Designing a minibinder for a TonB-dependent receptor plug domain protein

The target is a Chitinophaga protein containing a TonB-dependent receptor plug domain.

Target sequence: MKWTVLCVILLAAFSAQAQTGTPENGSPENDSTFYVVDSVAVGLGSMHDLSPEKIASISVVSGAGVVRKYGERAANGVIYIETKVFARKHYTALFANSSAAYKQLLTENKGDDTHFAYVLNGRLLTINPEGELSAIQLTELRAISVMQPKDLQRIYGVKDKVAGVLITTSTSSGAAHGGGGVITAK

Starting binder, 63 residues: MLKKILQWLREFLGYIFKRRGVDFDEVLEKFEEKEEKDEEEAIEEFEEFLKKYGIGFKVKDFD

Structure prediction before any mutation:
């Protein structure tokens, strides 16, 4: 199973003594939930400054691969949290590598996409574009195009943006979303 | 299993949503009840719930 394992390389600290956190009678919660925020392992207490407005996405990841990557603390899975700042770096790189027009647009704006409007599969993203855009996998990505501000306003009613970025993805699973809309379109 | 996932996330999401005035314990109870009926549907609905608050959610396997 191929997953875009973002910041993979950090498997440094091996196995001193593997018997910490003994799952004994009366302490099943001694296994702290294992959190990774933007590729950095953290404890719950270290996340006091992390507000919902800064979070782009949450992923619950399990399987043998997470134990290989994060050690036995991840035996029950990992909660991976991606902030909006980190997500933006990820999806802008993905789109720039997939579309020369987007790369040029991003370069003309000095890497700053805050003045772009994003349209995903015909839907204007307003609440959390970072979360939805960061969730797009390379294998799902079908097309990226850049729309001029005039057309952006005419079609989507958007003002005060320097460009629109239209993204088309495929359905990666068999699950329907949005109440059976246009799922089988080519 | 959504119930296990929700237990893992309870403190984290409860902490985060408390700052927005959301009683996440009520939310958990609702989705735990839905899981008893149809786990796959409950996961999809939980994903949609978090999307309304601007949070992406996915459950993945990494082998």
């Amino acid at each position: 199973m191929k997953w875009t394992v973002l910041c993979v390389i950090l498997l440094a600290a091996f196995s001193a003594q593997a018997q910490t956190g003994t799952p004994e009678n009366g302490s099943p919660e001694n296994d702290s939930t294992f959190y990774v925020v933007d590729s950095v392992a953290v404890g719950l207490g270290s996340m006091h400054d992390l507000s919902p407005e800064k979070i782009a996405s949450i992923s619950v990841v399990s399987g043998a691969g997470v134990v290989r990557k994060y050690g036995e603390r991840a035996a029950n899975g990992v909660i991976y949290i991606e902030t909006k700042v980190f997500a933006r770096k990820h999806y802008t790189a993905l789109f720039a590598n997939s579309s020369a027009a987007y790369k040029q647009l991003l370069t003309e704006n000095k890497g700053d996409d805050t003045h772009f409007a994003y349209v995903l599969n015909g839907r204007l993203l307003t609440i959390n574009p970072e979360g939805e855009l960061s969730a797009i996998q390379l294998t799902e990505l079908r097309a990226i195009s850049v729309m001029q501000p005039k057309d952006l306003q005419r079609i989507y009613g958007v003002k005060d943006k320097v460009a629109g970025v239209l993204i088309t993805t495929s359905t990666s699973s068999g699950a329907a979303h949005g109440g059976g809309g246009v799922i089988t379109a080519k | 299993m959504l119930k296990k996932i929700l237990q893992w996330l309870r403190e984290f999401l409860g902490y985060i949503f408390k700052r927005r005035g959301v009683d996440f314990d009520e939310v958990l109870e609702k989705f735990e009840e839905k899981e008893e009926k149809d786990e796959e549907e409950a996961i999809e609905e939980f994903e949609e719930f978090l999307k309304k608050y601007g949070i992406g959610f996915k459950v993945k396997d990494f082998d």

The site centers on the target's strand from A56 to S62, with neighboring helices and loops. The binder meets it with its first helix and a strand near its C-terminus. Nothing here is measured in a lab: every structure and outcome is computed. Each round makes substitutions in the best binder so far, the template, and is compared with it.

1. Problem: What follows from W8R and I16L in the first helix, with E29R in the second? Solution: The design ranks higher and becomes the template. It sits differently, with R8 against target T33, where W8 touched target V60, N76 and G77 and hydrogen-bonded to Y35. L16 keeps target S51 and P52 and adds nonpolar I55, while position 29 makes no lasting contact. No single substitution can claim the gain.

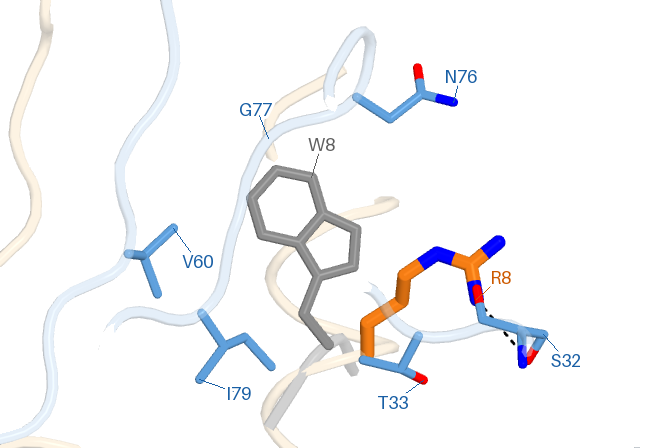
W8R near target T33, V60, N76 and G77, with the old side chain gray, the new one orange and target residues blue. Dashes in these pictures mark polar contacts in a single prediction; the text goes by what most predictions agree on, which may be fewer bonds.

2. Problem: How do R8E and F17N, both in the first helix, fare? Solution: The variant ranks far lower. The binder shifts, position 8 leaves target T33, and position 17 leaves target P52. Reversing a charge or removing a ring that suits proline's nonpolar surface could each be responsible.

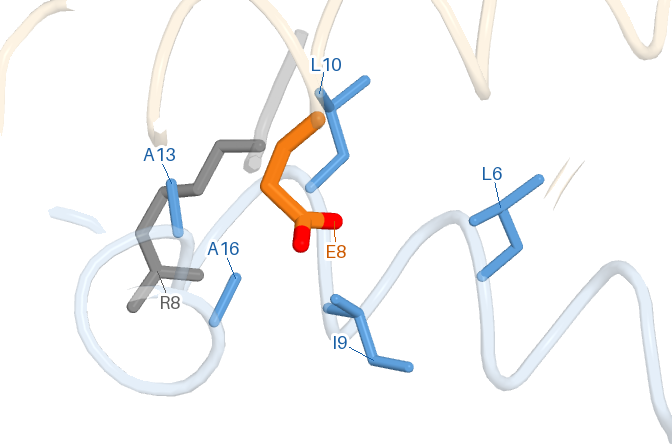
R8E with target L6, I9, L10, A13 and A16, the old binder laid onto the new pose.

3. Problem: What about I5Q in the first helix, with F57L and F62Y in the strand? Solution: A much weaker binder is expected. Q5 hydrogen-bonds to the target backbone at V61 and V78 but loses target I79. L57 keeps target I58 but loses V60, and Y62 trades target V66 for V61 and K69. The new hydrogen bonds may not repay the lost hydrophobic contact.

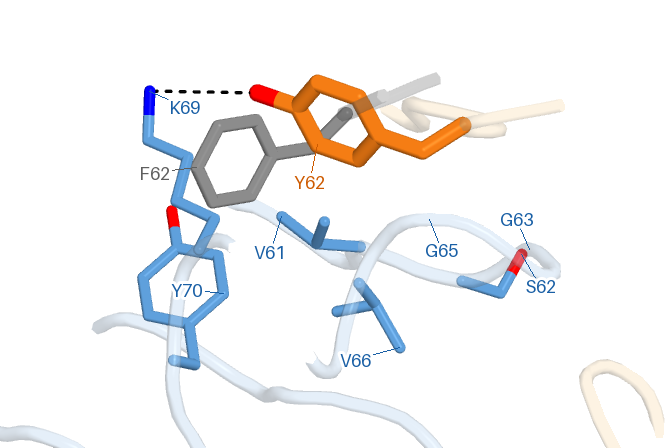
F62Y with target V61, G65, V66 and K69.

4. Problem: What happens with I55N, in the loop before the strand, and F62W? Solution: The ranking drops sharply, and the binder cannot be placed with confidence. In the template, binder I55 touches target P52, I55, S57 and I58, while F62 rests on target G65 and V66. A polar asparagine or a bulkier tryptophan could disturb these fits, though there are no reliable new contacts to check.

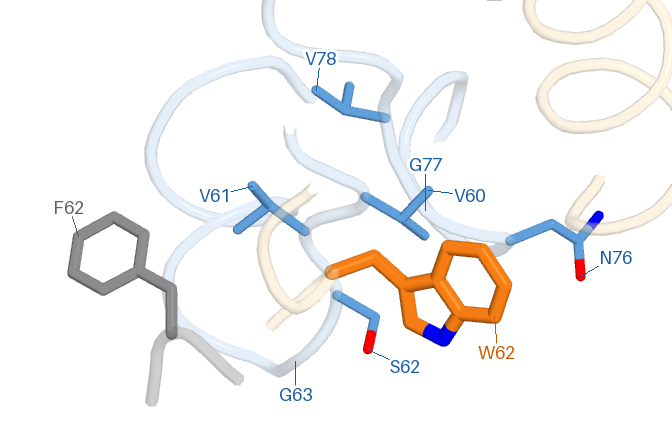
F62W with target V60, V61, S62 and G63, the variant laid onto the earlier design's pose.

5. Problem: How does M1L at the N-terminus fare alongside F62R? Solution: This pair ranks far lower. M1 only grazed the target, and L1 has no lasting contact. R62 merely brushes target V61 and S62, losing the ring's contacts and the backbone hydrogen bonds to target S62, A64 and G65. That larger loss makes F62R the likelier cause.

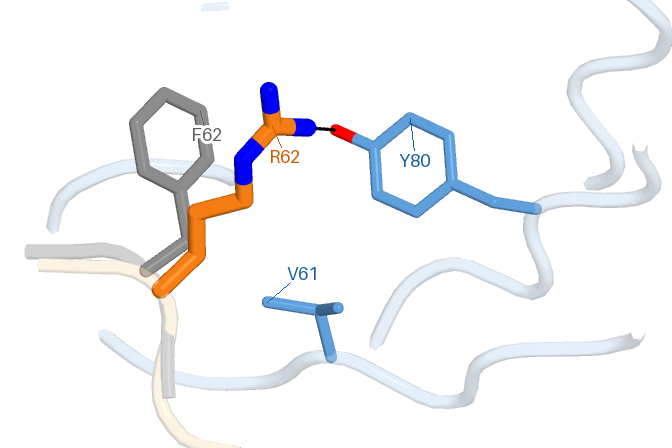
F62R with target V61 and Y80, the old binder laid onto the new pose.

6. Problem: What does G56L do at the start of the strand? Solution: It is expected to give a stronger binder, and it is carried forward. L56 preserves the backbone hydrogen bonds to target A56 and I58 and adds side-chain contact with S57. Binder L9 and L13 also reach target I58, though some other helix contacts lapse. Leucine probably helps by covering more surface and steadying a strand that glycine leaves flexible.

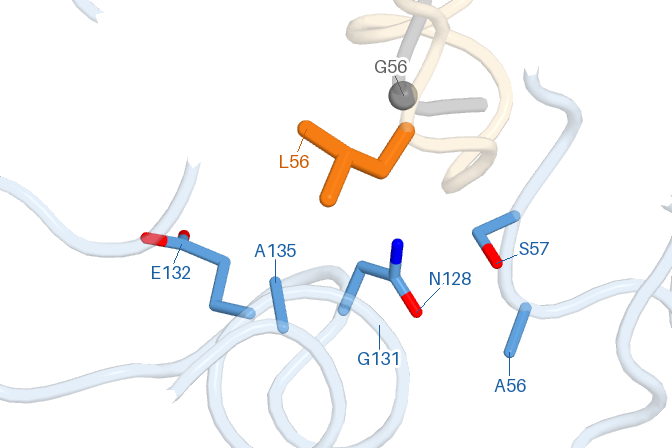
G56L with target A56, S57, N128 and G131.

7. Problem: What is the effect of F12L in the first helix? Solution: The design ranks lower. F12 touched target L44 and M47, whereas L12 touches target Y35, M47, I58 and I81. However, the binder shifts, and its L9 and L13 lose target I58. The larger ring may hold the helix in a better position overall.

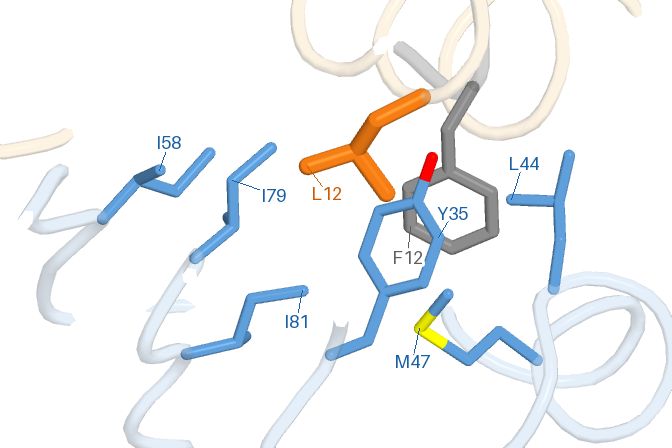
F12L with target Y35, L44, M47, I58 and I81.

8. Problem: And L9E, one helical turn earlier? Solution: Predicted binding is much weaker. L9 lay against target I58 and I79. In the shifted complex, E9 keeps target I79, loses I58 and hydrogen-bonds to T33 and Y35. A charged group is costly to bury beside isoleucines, and these bonds apparently do not compensate.

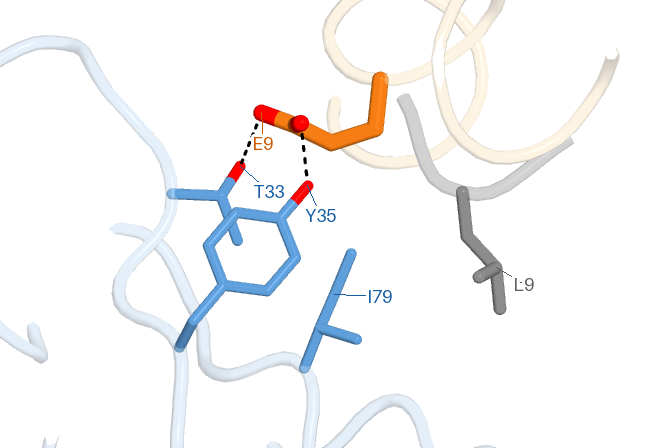
L9E with target T33, Y35 and I79, the old binder laid onto the new pose.

9. Problem: What comes of R20H in the first helix and E32A in the second? Solution: The variant ranks higher and is the new template. H20 gives up arginine's salt bridge to target E53 but keeps P52 and adds S51, while binder R19 gains contact with target H48. Position 32 has no lasting contact before or after. A compact ring may suit this spot, although the two effects cannot be separated.

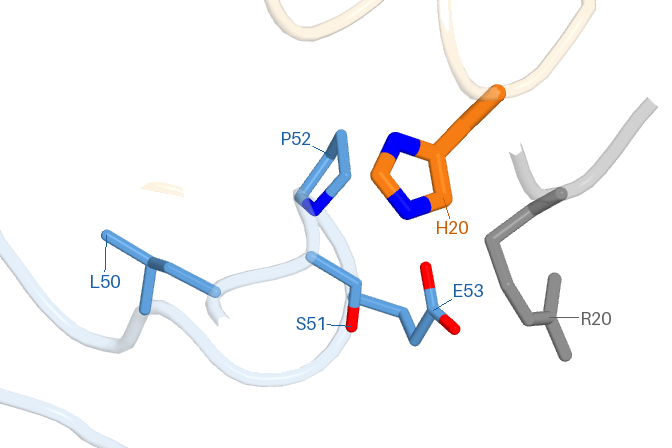
R20H with target S51, P52 and E53.

10. Problem: How do K4L and R19N in the first helix combine with I55N? Solution: They rank far lower, with no reliable placement on the target. K4 had no lasting contact, R19 hydrogen-bonded to the backbone of target H48, and binder I55 touched target I55, S57 and I58. Round 4 shares both I55N and this result, which casts suspicion on the asparagine without isolating it.

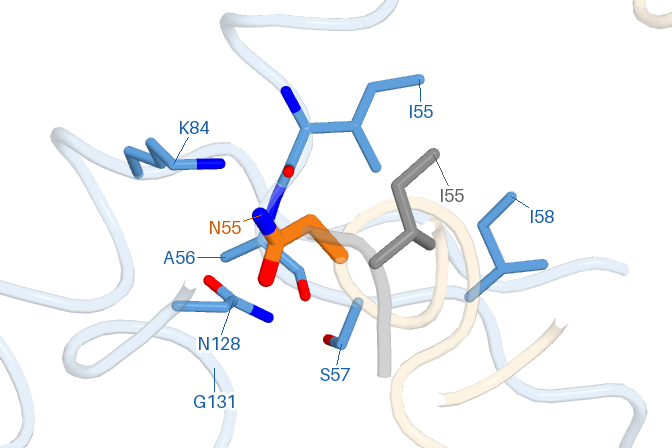
I55N with target I55, S57 and I58, the variant laid onto the earlier design's pose.

11. Problem: What do F17L in the first helix and F62H in the strand bring? Solution: A weaker binder is expected. L17 still touches target P52. H62 retains the backbone hydrogen bonds and target G65 but loses V66. A smaller, more polar ring may suit valine less well, though F17L could also contribute.

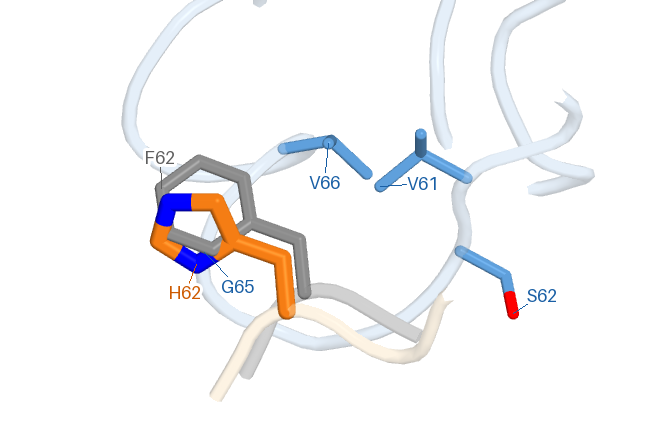
F62H with target V61, S62, G65 and V66.

12. Problem: What about I5T in the first helix and K51Y in the third? Solution: The ranking is about the same, and the template stays. With the binder shifted, T5 keeps target V60 and I79, loses G77 and V78, and hydrogen-bonds to the backbone of N76. K51 sat near the like charge of target R123, whereas Y51 touches target I127 and hydrogen-bonds to E132. Gains and losses may cancel, or both substitutions may matter little.

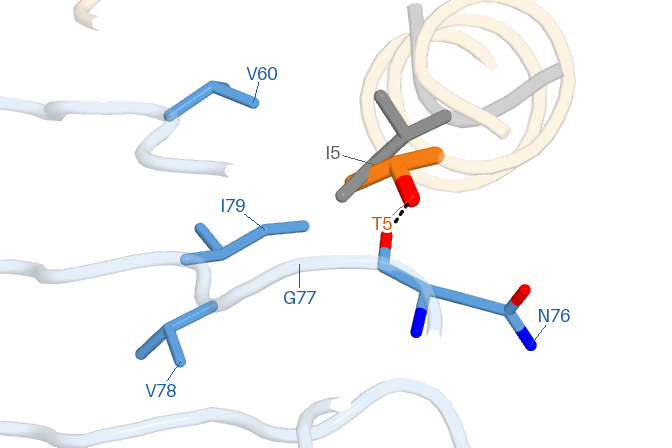
I5T with target V60, N76, G77, V78 and I79.

13. Problem: How does F12L fare on this template, with E39N in the third helix? Solution: It ranks lower. Position 39 has no lasting contact either way, and L12 touches target Y35 and M47 just as F12 does. Yet the binder shifts, with L9 and L13 losing target I58 and L9 also losing I79. This echoes round 7 and points to F12L.

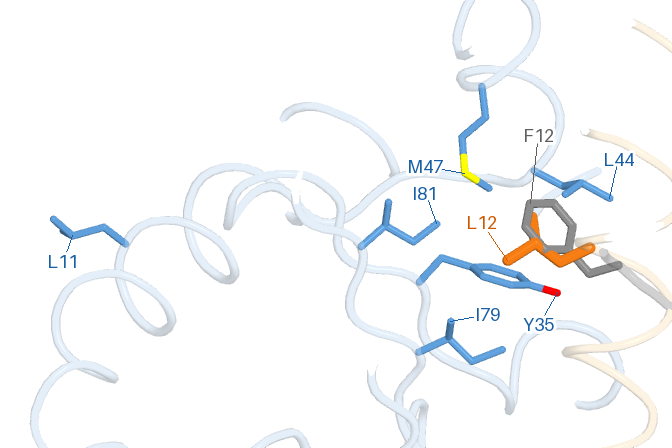
F12L with target Y35, L44, M47, I79 and I81.

14. Problem: What does Q7G do in the first helix? Solution: The binder is expected to be weaker. Neither side chain holds a contact with the target, and changes elsewhere are mixed: binder L13 loses target I58 while L16 gains target L50 and S51. The contacts offer no clear explanation, but glycine's flexibility may destabilize the helix.

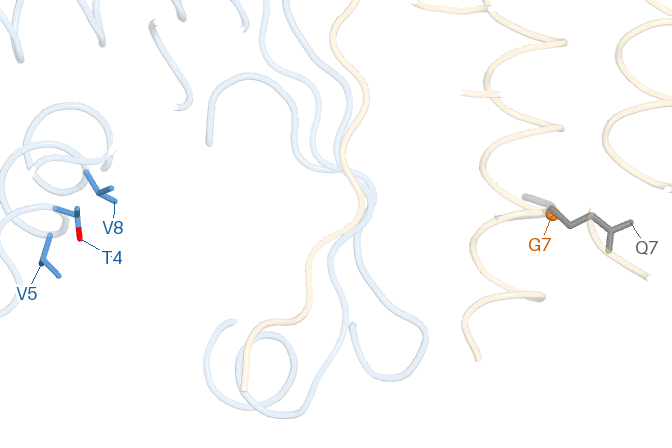
Q7G with target T4, V5 and V8.

15. Problem: What follows from E11K and F17M in the first helix, with L56V in the strand? Solution: The variant ranks lower. K11 reaches target G26, where E11 had no lasting contact, and M17 keeps target P52. V56 keeps leucine's contacts and adds target G131 and E132, while binder L13 loses target I58. These mostly preserved or added contacts do not explain the decline.

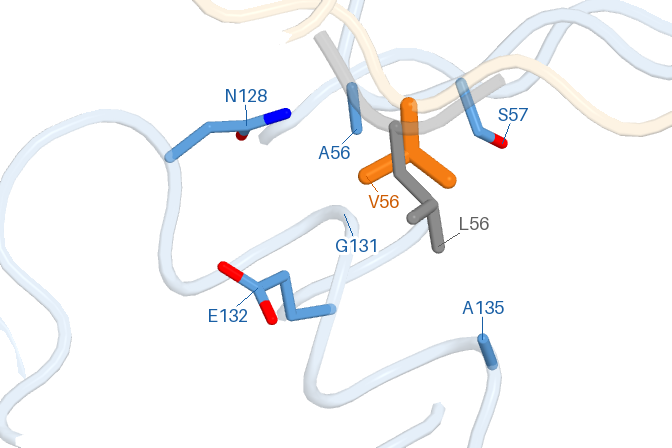
L56V with target A56, S57, G131 and E132.

The best design is the template from round 9, carrying W8R, I16L, R20H, E29R, E32A and G56L. It ranks far higher than the start, with a confidently predicted interface.

Final sequence: MLKKILQRLREFLGYLFKRHGVDFDEVLRKFAEKEEKDEEEAIEEFEEFLKKYGILFKVKDFD

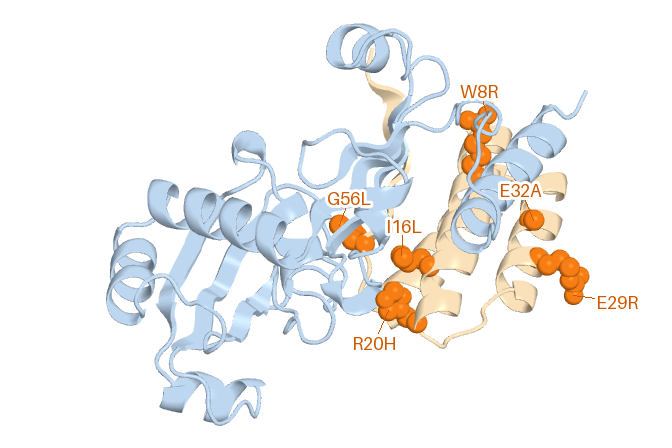
The final complex, with the target pale blue, the binder pale orange and side chains that differ from the start as orange spheres.

For this target, the predictions favor a binder strand whose backbone at positions 56, 58, 60 and 62 pairs with the target from A56 to G65, with leucine over glycine at 56. They also favor a hydrophobic helix face, with binder I5, L9 and L13 covering target I58, V60 and I79, and F12 against target Y35 and M47. Evidence from combined substitutions supports keeping binder I55 and F57 beside target I58, F62 against target G65 and V66, and L16, F17 and H20 around target P52. Binder R8 and R19 supply polar side chains near target T33 and H48.

The clearest things to avoid in the binder are glutamate at 9, leucine at 12 and glycine at 7. Asparagine at 55 and replacements for F62 are also suspect, though never tried alone. Throughout, extra hydrogen bonds or contacts are no guarantee of stronger predicted binding.